The target is a YbjN domain-containing protein from Sphingomonadales.

Target sequence: MMKRLILVGAAALSCAGGAQAQTVTAQNPQGMLNAITAAGYEATLSTDSAGDPMIDTELGGYRVNVLFYGCDETSHTGCDSVQLSTGFDRKTPMDPARALHIAREWRFLAVSLDDEGDPYLRWDIMTGSGIPQSVFMTALRRYGETLGDAGEIIFEDE

Starting binder sequence: MKFRFTAEEAAAIREVFDELRVASDGGSVSLSDVIRELRARRVRISSNRELRSFLEEERGADLPEA

This is the structural model for those sequences.
Amino acid sequence: MMKRLILVGAAALSCAGGAQAQTVTAQNPQGMLNAITAAGYEATLSTDSAGDPMIDTELGGYRVNVLFYGCDETSHTGCDSVQLSTGFDRKTPMDPARALHIAREWRFLAVSLDDEGDPYLRWDIMTGSGIPQSVFMTALRRYGETLGDAGEIIFEDE
Amino acid sequence: MKFRFTAEEAAAIREVFDELRVASDGGSVSLSDVIRELRARRVRISSNRELRSFLEEERGADLPEA
């Protein structure tokens, strides 16, 4: 008589899954690597010559370095941004006017010439403590597409 | 500026350059000498062109081509 203890704790805890699995940040280089490889790109995480994280990958048919910036100078952790970077080794210096033409015609990368006139195509991505993984992967994809297009003309005058 | 070398590549480049400089008795070490020795040690590096800039920054070296 009066012994109904049915605790239907309907804990409708849908897993509030995966906010951390859905973001990328330069503070977590392994998580960034995992996002890149999950999208089907080959990639390798390593340490650069300054001791900071670095990811090597391939986008648009070219080798791309993901360089980590804003890192603690002692621990090499807590990085807040990355730079996508592709350098091209030319036999002759690129004409600066040609580099400026590339900079005008394409989006999602910046062009510079080093002291030997070799072009670099770079794109900085601030992540802070995290940005949506889809935004990060879109930035990579667009950089890779534009990199492929720019790469077709990098050597035309050689 | 960040170079595209891993820490391991950078360590090997420093070691090779320092050994070649000692062997030359303070004489000139060329870029091709460094490249040849790295290859002999089976060290692959990301860019031969960044090698000159790296050694200029790391060692103050002005390496001739050959």

All structures and binding effects described here are computed, and none has been measured in an experiment.

What does K2E/A10G do to the starting binder? The pair is predicted to be deleterious. K2E reverses a charge in the N-terminal loop, and A10G puts a flexible residue in the first helix. Neither the start nor the variant has a reliable placement on the target, so contacts cannot explain the difference. The start serves as the working design, the best so far, on which each new variant is built.

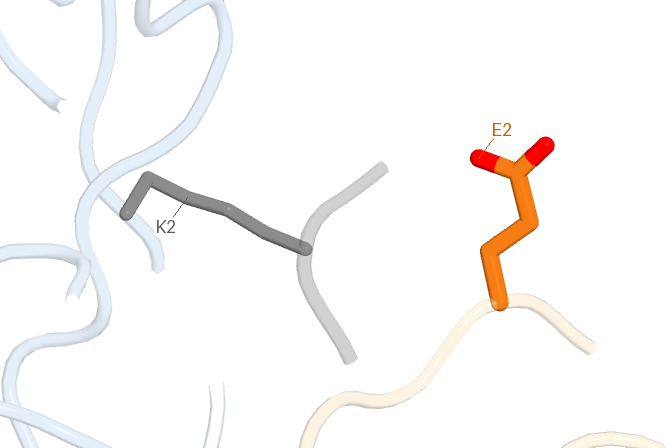
The binder's K2E site, with no target residue near enough to draw; close-ups show old side chains in gray, new ones in orange and target residues in blue. In every panel, a dashed line is a polar contact in that particular model; the text follows the consensus of the predictions, so the two can differ.

How does R4Q/A10E fare? It is computed to be unfavorable. The binder gives up a positive charge in the N-terminal loop and gains a negative one in the first helix. Its position on the target remains uncertain, and the pair is dropped.

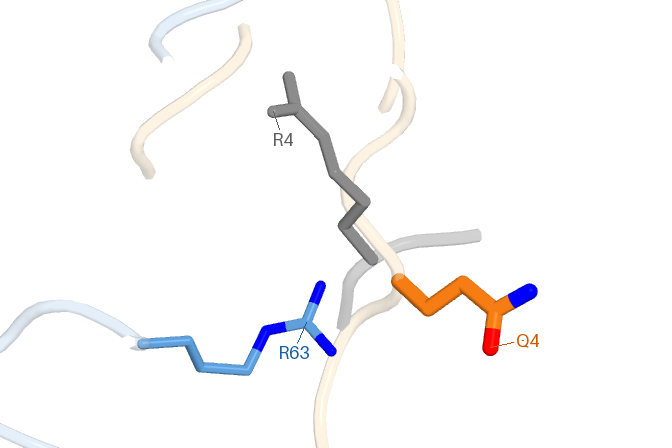
R4Q on the binder, shown with target R63.

What about R4N/R44Q/S46F? The predicted effect is negative. Two loop arginines become neutral amides, and a serine in the loop before the third helix becomes aromatic. With no dependable model of the complex, the three replacements cannot be judged separately.

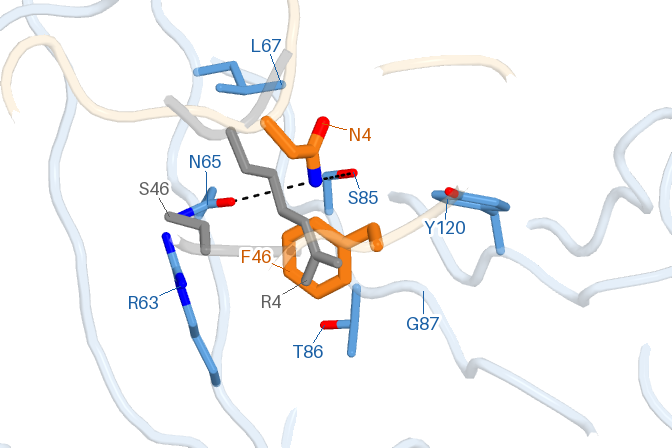
The binder's R4N and S46F, with target R63, N65, L67, S85, T86, G87 and Y120.

What happens with R4V/A10R? This variant is expected to be a weaker binder. It moves a positive charge from the loop to the first helix and leaves a small hydrophobic residue behind, but no clear docking arrangement emerges.

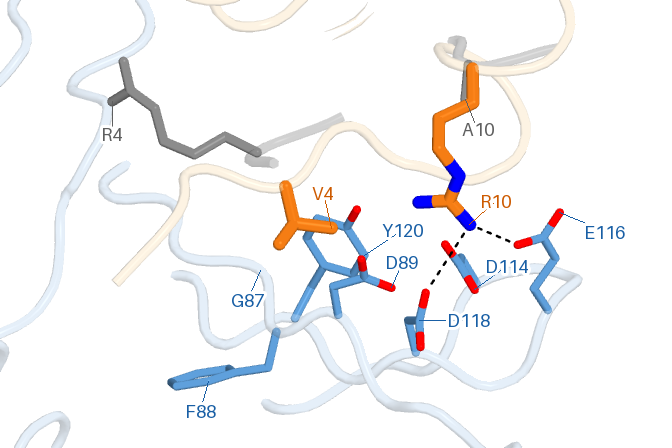
R4V and A10R on the binder, with target F88, D89, D114, E116 and Y120 among the residues drawn.

Where does A7P/E50Q/F54Y lead? It brings a predicted loss. Proline restricts the backbone near the start of the first helix, while the third helix loses a charge and gains a hydroxyl. The binder is still not placed with confidence, so the cause is unresolved.

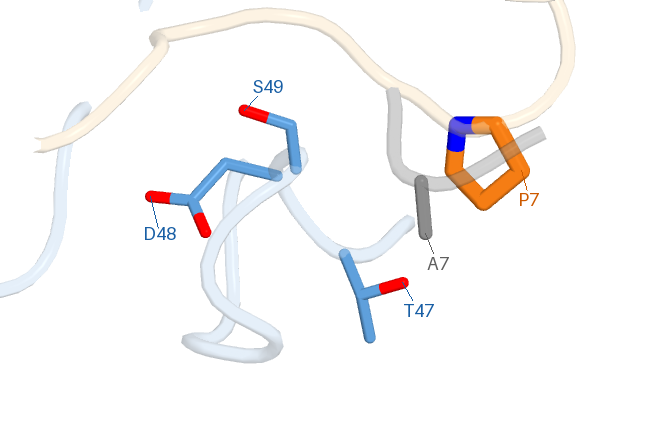
The binder's A7P beside target T47, D48 and S49.

How does the binder respond to F5N/T6E? The combination is computed to be unfavorable. It makes the loop before the first helix more polar, removing an aromatic ring and adding an acid. There are no trustworthy contacts to compare.

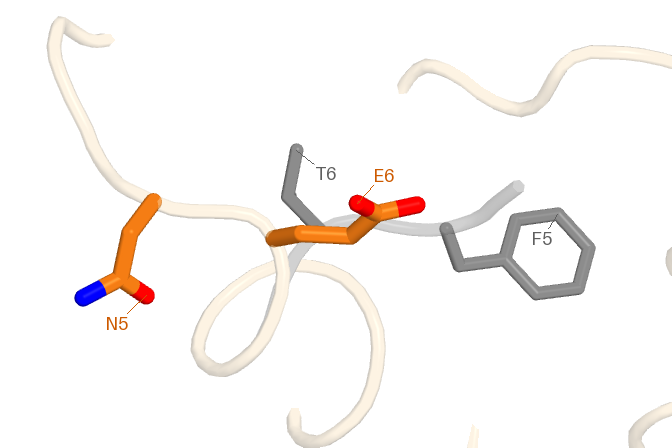
F5N and T6E on the binder, with no target residue within drawing range.

What is the effect of M1A/R49Y/R52E? These replacements are predicted to be deleterious. They shorten the first side chain and strip positive charge from the third helix, and the way the proteins would meet stays undefined.

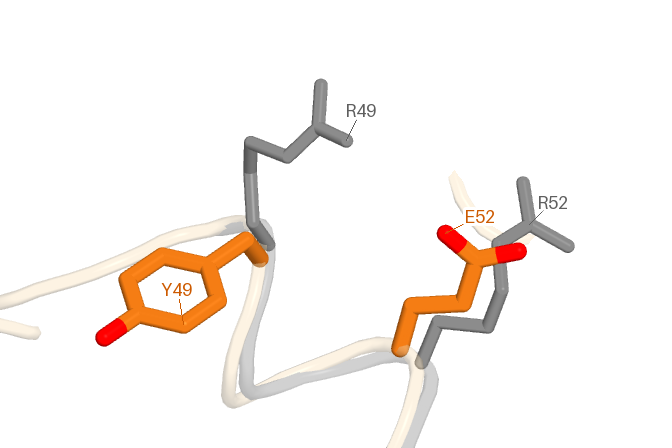
The binder's R49Y and R52E, with no target residue close enough to appear.

And T6P/A7Q? The predicted effect is negative. Proline stiffens the entry to the first helix, and glutamine adds a longer polar side chain next to it. Again the model offers no settled interface to interpret, and the start remains the working design.

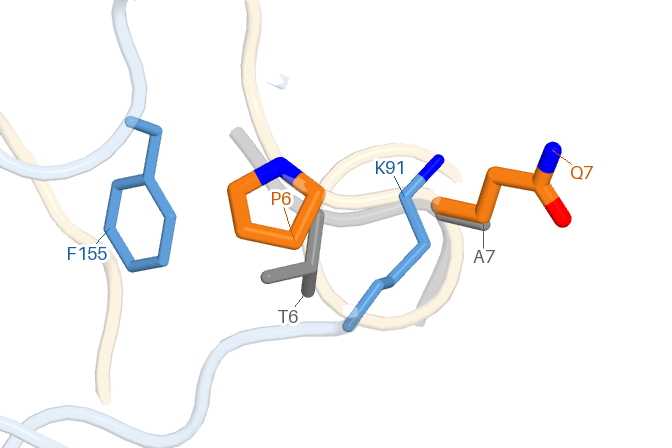
T6P and A7Q on the binder, shown with target K91 and F155.

What comes of R4Y/S47A? A weaker binder is expected. An aromatic residue takes the place of arginine in the N-terminal loop, and the loop before the third helix loses a hydroxyl. The docking is too uncertain to tie the result to either replacement.

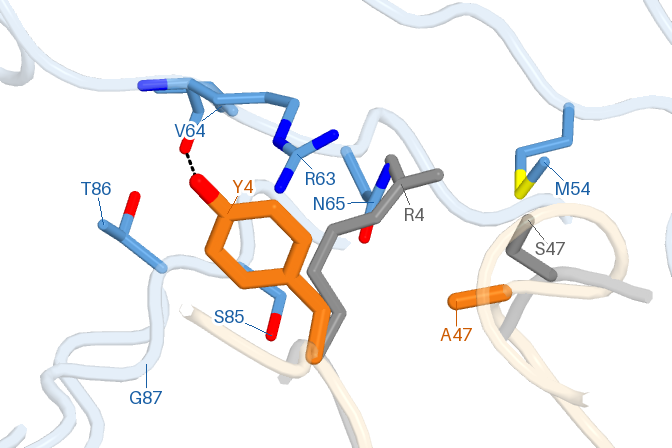
The binder's R4Y and S47A, with target M54, R63, N65, S85 and G87 among the residues drawn.

What does S47T/N48R do? The pair is predicted to be beneficial, and the binder now has a credible position on the target. Binder T47, just before the third helix, rests against target G87, D89 and Y120 and hydrogen-bonds to Y120. Binder R48, in that helix, lies against target D89 and makes a backbone hydrogen bond with it.

Threonine keeps serine's hydroxyl and adds a methyl group, which may let it both bond and pack at this spot. Arginine plausibly suits the acidic surroundings, although no salt bridge is seen. The two replacements share the credit, and both enter the working design.

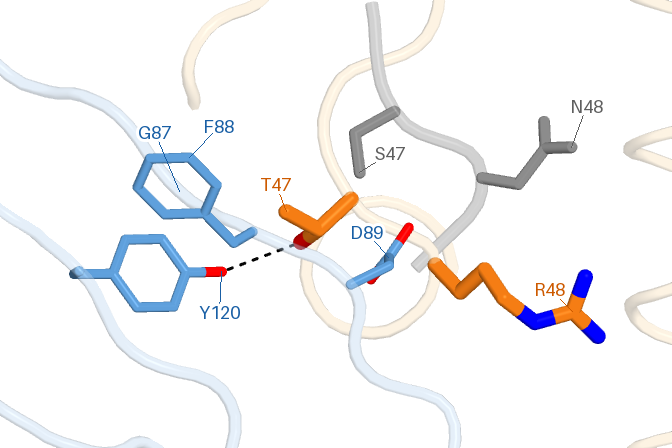
S47T and N48R on the binder, with target G87, F88, D89 and Y120.

How does the new working design take K2E/F3Q/A10R? The predicted loss is large, and the binder no longer docks reliably. Binder K2 had formed salt bridges with target D48 and D52 while lying against L67 and Y69. Binder F3 only grazed target S49 and L67, and binder A10 sat against S49.

A glutamate at position 2 would face acids that the lysine complemented, and an arginine at position 10 may be too bulky. Either could contribute, but this variant does not separate them, and it is discarded.

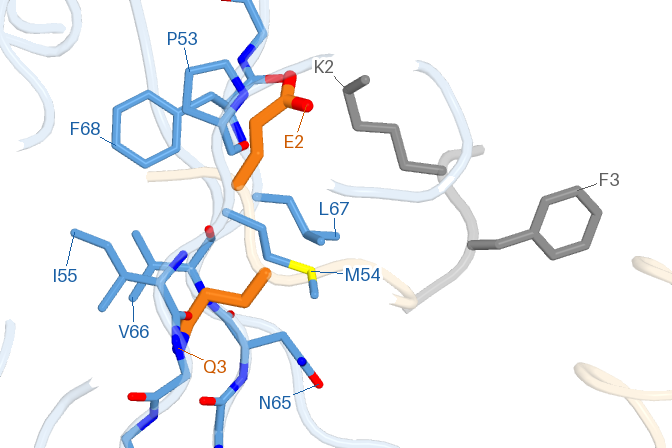
The binder's K2E and F3Q, with target M54, N65, L67, F68 and Y69 among the residues drawn.

What follows from R42G/R49D? This is computed to be strongly unfavorable, with no dependable placement left. Binder R49, in the third helix, had a salt bridge to target D115, which aspartate cannot make. Binder R42 had no persistent contact with the target, though glycine there could loosen the loop after the second helix. The contacts alone do not show which replacement matters, and neither is adopted.

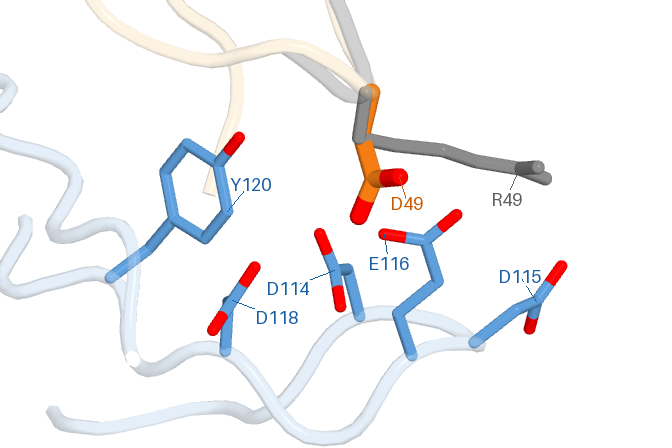
R49D on the binder, shown with target D114, D115, E116, D118 and Y120.

What if the replacements are A7Q/R44Q/R49D? The set is predicted to be roughly neutral. Binder Q7 keeps the backbone hydrogen bond and packing that alanine had with target T47. At binder position 44, glutamine gives up a salt bridge to target D56 but trades a like-charge approach to R63 for a hydrogen bond. Binder D49 loses the bridge to target D115 and sits near the acidic D114, D115 and E116, touching D114 and E116.

R49D can therefore be tolerated despite the apparent charge mismatch, which casts suspicion on R42G in the previous variant. The working design is unchanged.

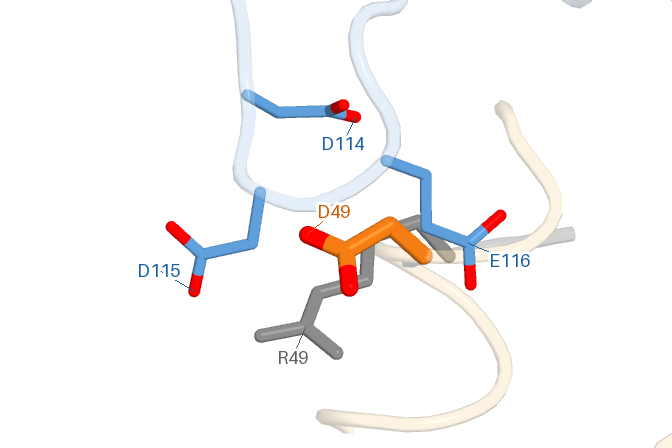
The binder's R49D beside target D114, D115 and E116.

How does R4N/S46F/R49D compare? It is expected to be a stronger binder. Binder S46 had only brushed target D89, whereas F46 lies across R63, N65, S85, T86, G87 and Y120. Binder R4 had hydrogen-bonded to target N65 and packed against N65 and L67. N4 leaves L67 but bonds to N65 through both backbone and side chain, and also to S85. Binder D49 again exchanges its salt bridge for a place beside the acidic D114, D115 and E116.

Nearby, binder R44 gains a backbone hydrogen bond to target R63. Binder T47 leaves target G87, hydrogen-bonds to D114 and touches D118.

The ring covering the target's strands and the compact amide next to it are plausible sources of the gain, though neither is tested alone. Both also appeared with R44Q in a predicted loss on the starting binder, so their value seems to depend on the surrounding sequence. All three replacements are carried forward.

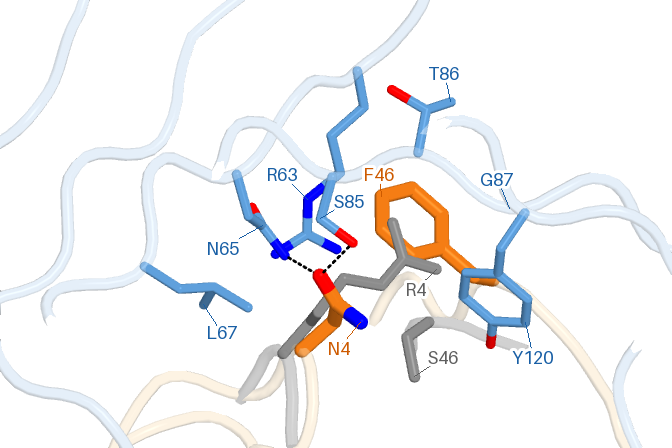
R4N and S46F on the binder, with target R63, N65, L67, S85, T86, G87 and Y120.

What is the result of F3L/R44M/I45M? The predicted effect is strongly negative, and the docking becomes uncertain. Binder R44 had packed against target R63 and made a backbone hydrogen bond to it, despite their like charges. Binder F3 made only glancing contact with target S49 and L67, as did I45 with R63.

Such light contacts do not explain so large a loss. These loop residues may help hold the binder's shape, or position 44 may prefer a polar side chain. The variant is set aside.

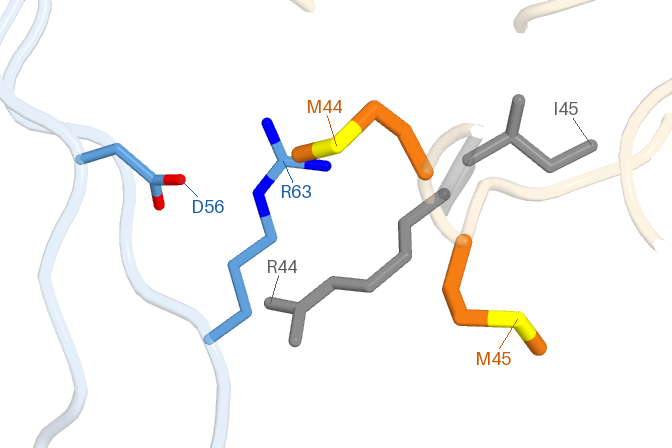
The binder's R44M and I45M, shown with target D56 and R63.

What happens on introducing V22A/L51V? There is a predicted gain. Both replacements shrink hydrophobic side chains, in the first and third helices respectively, and neither position has lasting contact with the target before or after.

The contacts change elsewhere. Binder K2 gains packing against target D52 and F68, binder R39 forms a salt bridge with target D89, and binder N4 loses its packing against target N65. A small adjustment in how the helices sit may be responsible, but the link is indirect. Both replacements join the working design.

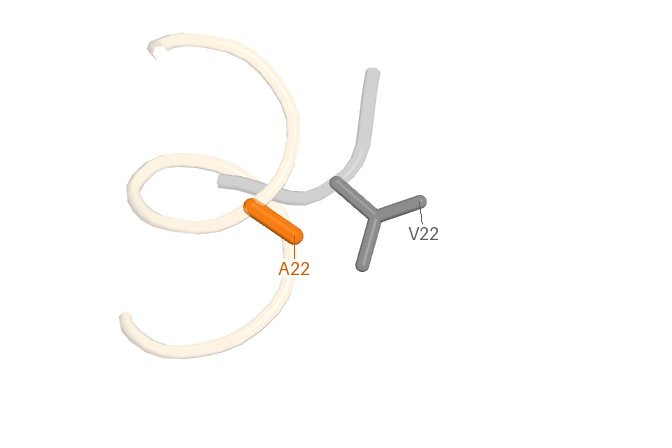
V22A on the binder, with no target residue near enough to draw.

How does K2L/T47K turn out? It is predicted to be highly deleterious, leaving no convincing placement. Binder K2 had bridged to target D48 and D52, packed against D52, L67, F68 and Y69, and made a backbone hydrogen bond to Y69. Leucine could offer packing but no charge. Binder T47 had hydrogen-bonded to target D114 and Y120 and rested against D118 and Y120, where lysine may be too long despite its complementary charge.

Two well-connected positions change together, so the loss cannot be apportioned. The working design keeps K2 and T47.

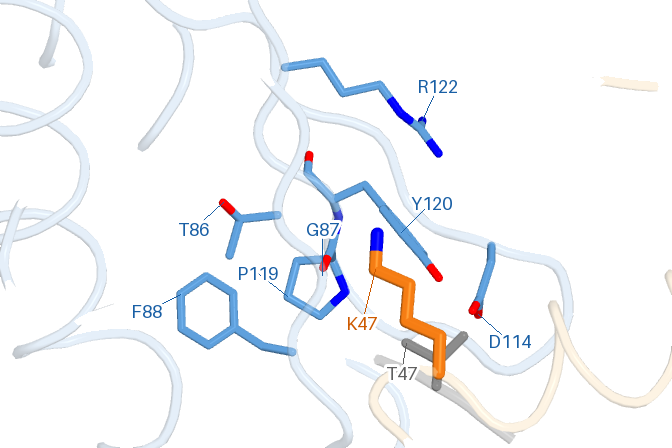
The binder's T47K, with target G87, F88, D114, Y120 and R122 among the residues drawn.

What does N4S/L31V/F46H bring? A much weaker binder is expected. Binder S4 loses asparagine's hydrogen bonds to target N65 and S85 and only skims M54, R63, N65 and L67. In the second helix, L31V removes a faint contact with target E116. Binder H46 still packs against target R63, T86, G87 and Y120, but no longer against N65 or S85. It gains hydrogen bonds to N65 and the G87 backbone, plus a backbone-to-backbone bond with D89. Elsewhere, binder K2 loses packing against target D52 and F68, and binder A10 against target S49.

New hydrogen bonds at one site do not guarantee a predicted gain. Serine may be too short to hold the N-terminal loop in place, and histidine may cover the strands less well than phenylalanine. None of the three is kept.

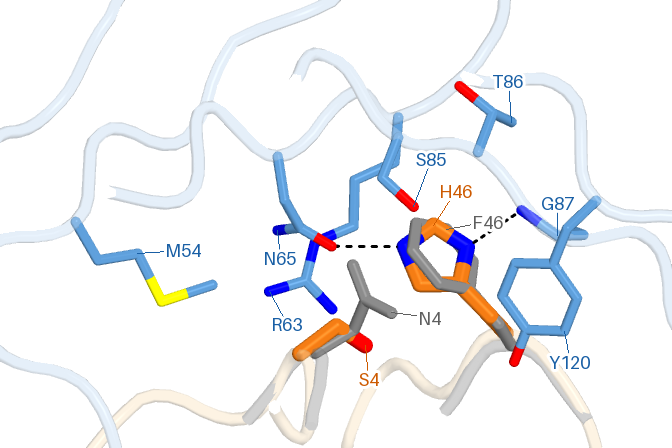
F46H and N4S on the binder, with target M54, R63, N65, S85, T86, G87 and Y120.

What about A7Y/R44Y? The pair is computed to be unfavorable. Binder Y7 retains the backbone hydrogen bond to target T47 and adds packing there, while the binder's own T47 picks up contact with target D89. Binder Y44 still lies against target R63 and is free of the charge repulsion, but it loses the backbone hydrogen bond to R63 and the salt bridge to D56.

The extra packing may not make up for the polar contacts lost. The salt bridge alone is an incomplete explanation, since the neutral variant containing R44Q also lacked it, though glutamine did hydrogen-bond to R63. The working design stands.

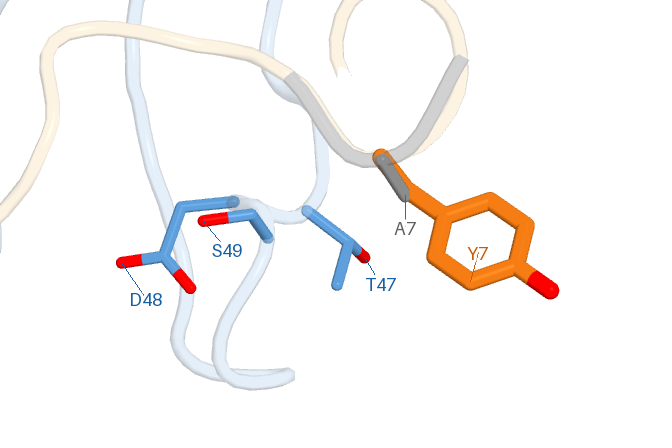
The binder's A7Y beside target T47, D48 and S49.

The best design overall carries R4N/V22A/S46F/S47T/N48R/R49D/L51V. It is predicted to be a far stronger binder than the start, and its interface is modelled with confidence.

Final binder sequence: MKFNFTAEEAAAIREVFDELRAASDGGSVSLSDVIRELRARRVRIFTRDEVRSFLEEERGADLPEA

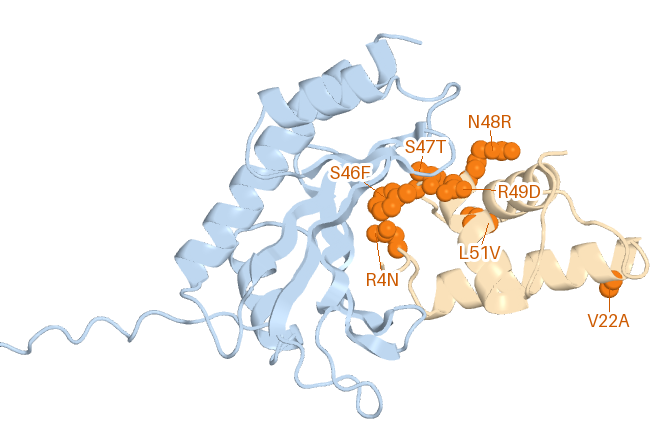
The whole final complex, with the target in pale blue, the binder in pale orange and side chains that differ from the start as orange spheres.

The predictions favor a binder that meets the target's strands with two segments, although every preference is inferred from replacements made in groups. In the N-terminal segment, they favor lysine at position 2 for target D48 and D52, and asparagine at position 4 for target N65 and S85. Binder F5 and A7 add backbone hydrogen bonds to target S49 and T47, the small A10 fits against S49, and E9 pairs with target R63.

In the segment entering the third helix, they favor phenylalanine at position 46 over the patch from target R63 to Y120, and a small hydroxyl-bearing threonine at position 47 for target D114 and Y120. Position 44 appears to suit a polar residue able to hydrogen-bond with target R63. Binder R39 and R48 meet target D89, E50 hydrogen-bonds to target Y120, and R52 pairs with target E116. Position 49 tolerates aspartate, and smaller hydrophobic residues at 22 and 51 are favored as a pair.

The predictions disfavor combinations that remove the positive charge at position 2, shorten position 4 to serine, put histidine at 46 or lysine at 47, place methionine or tyrosine at 44, or introduce glycine at 42.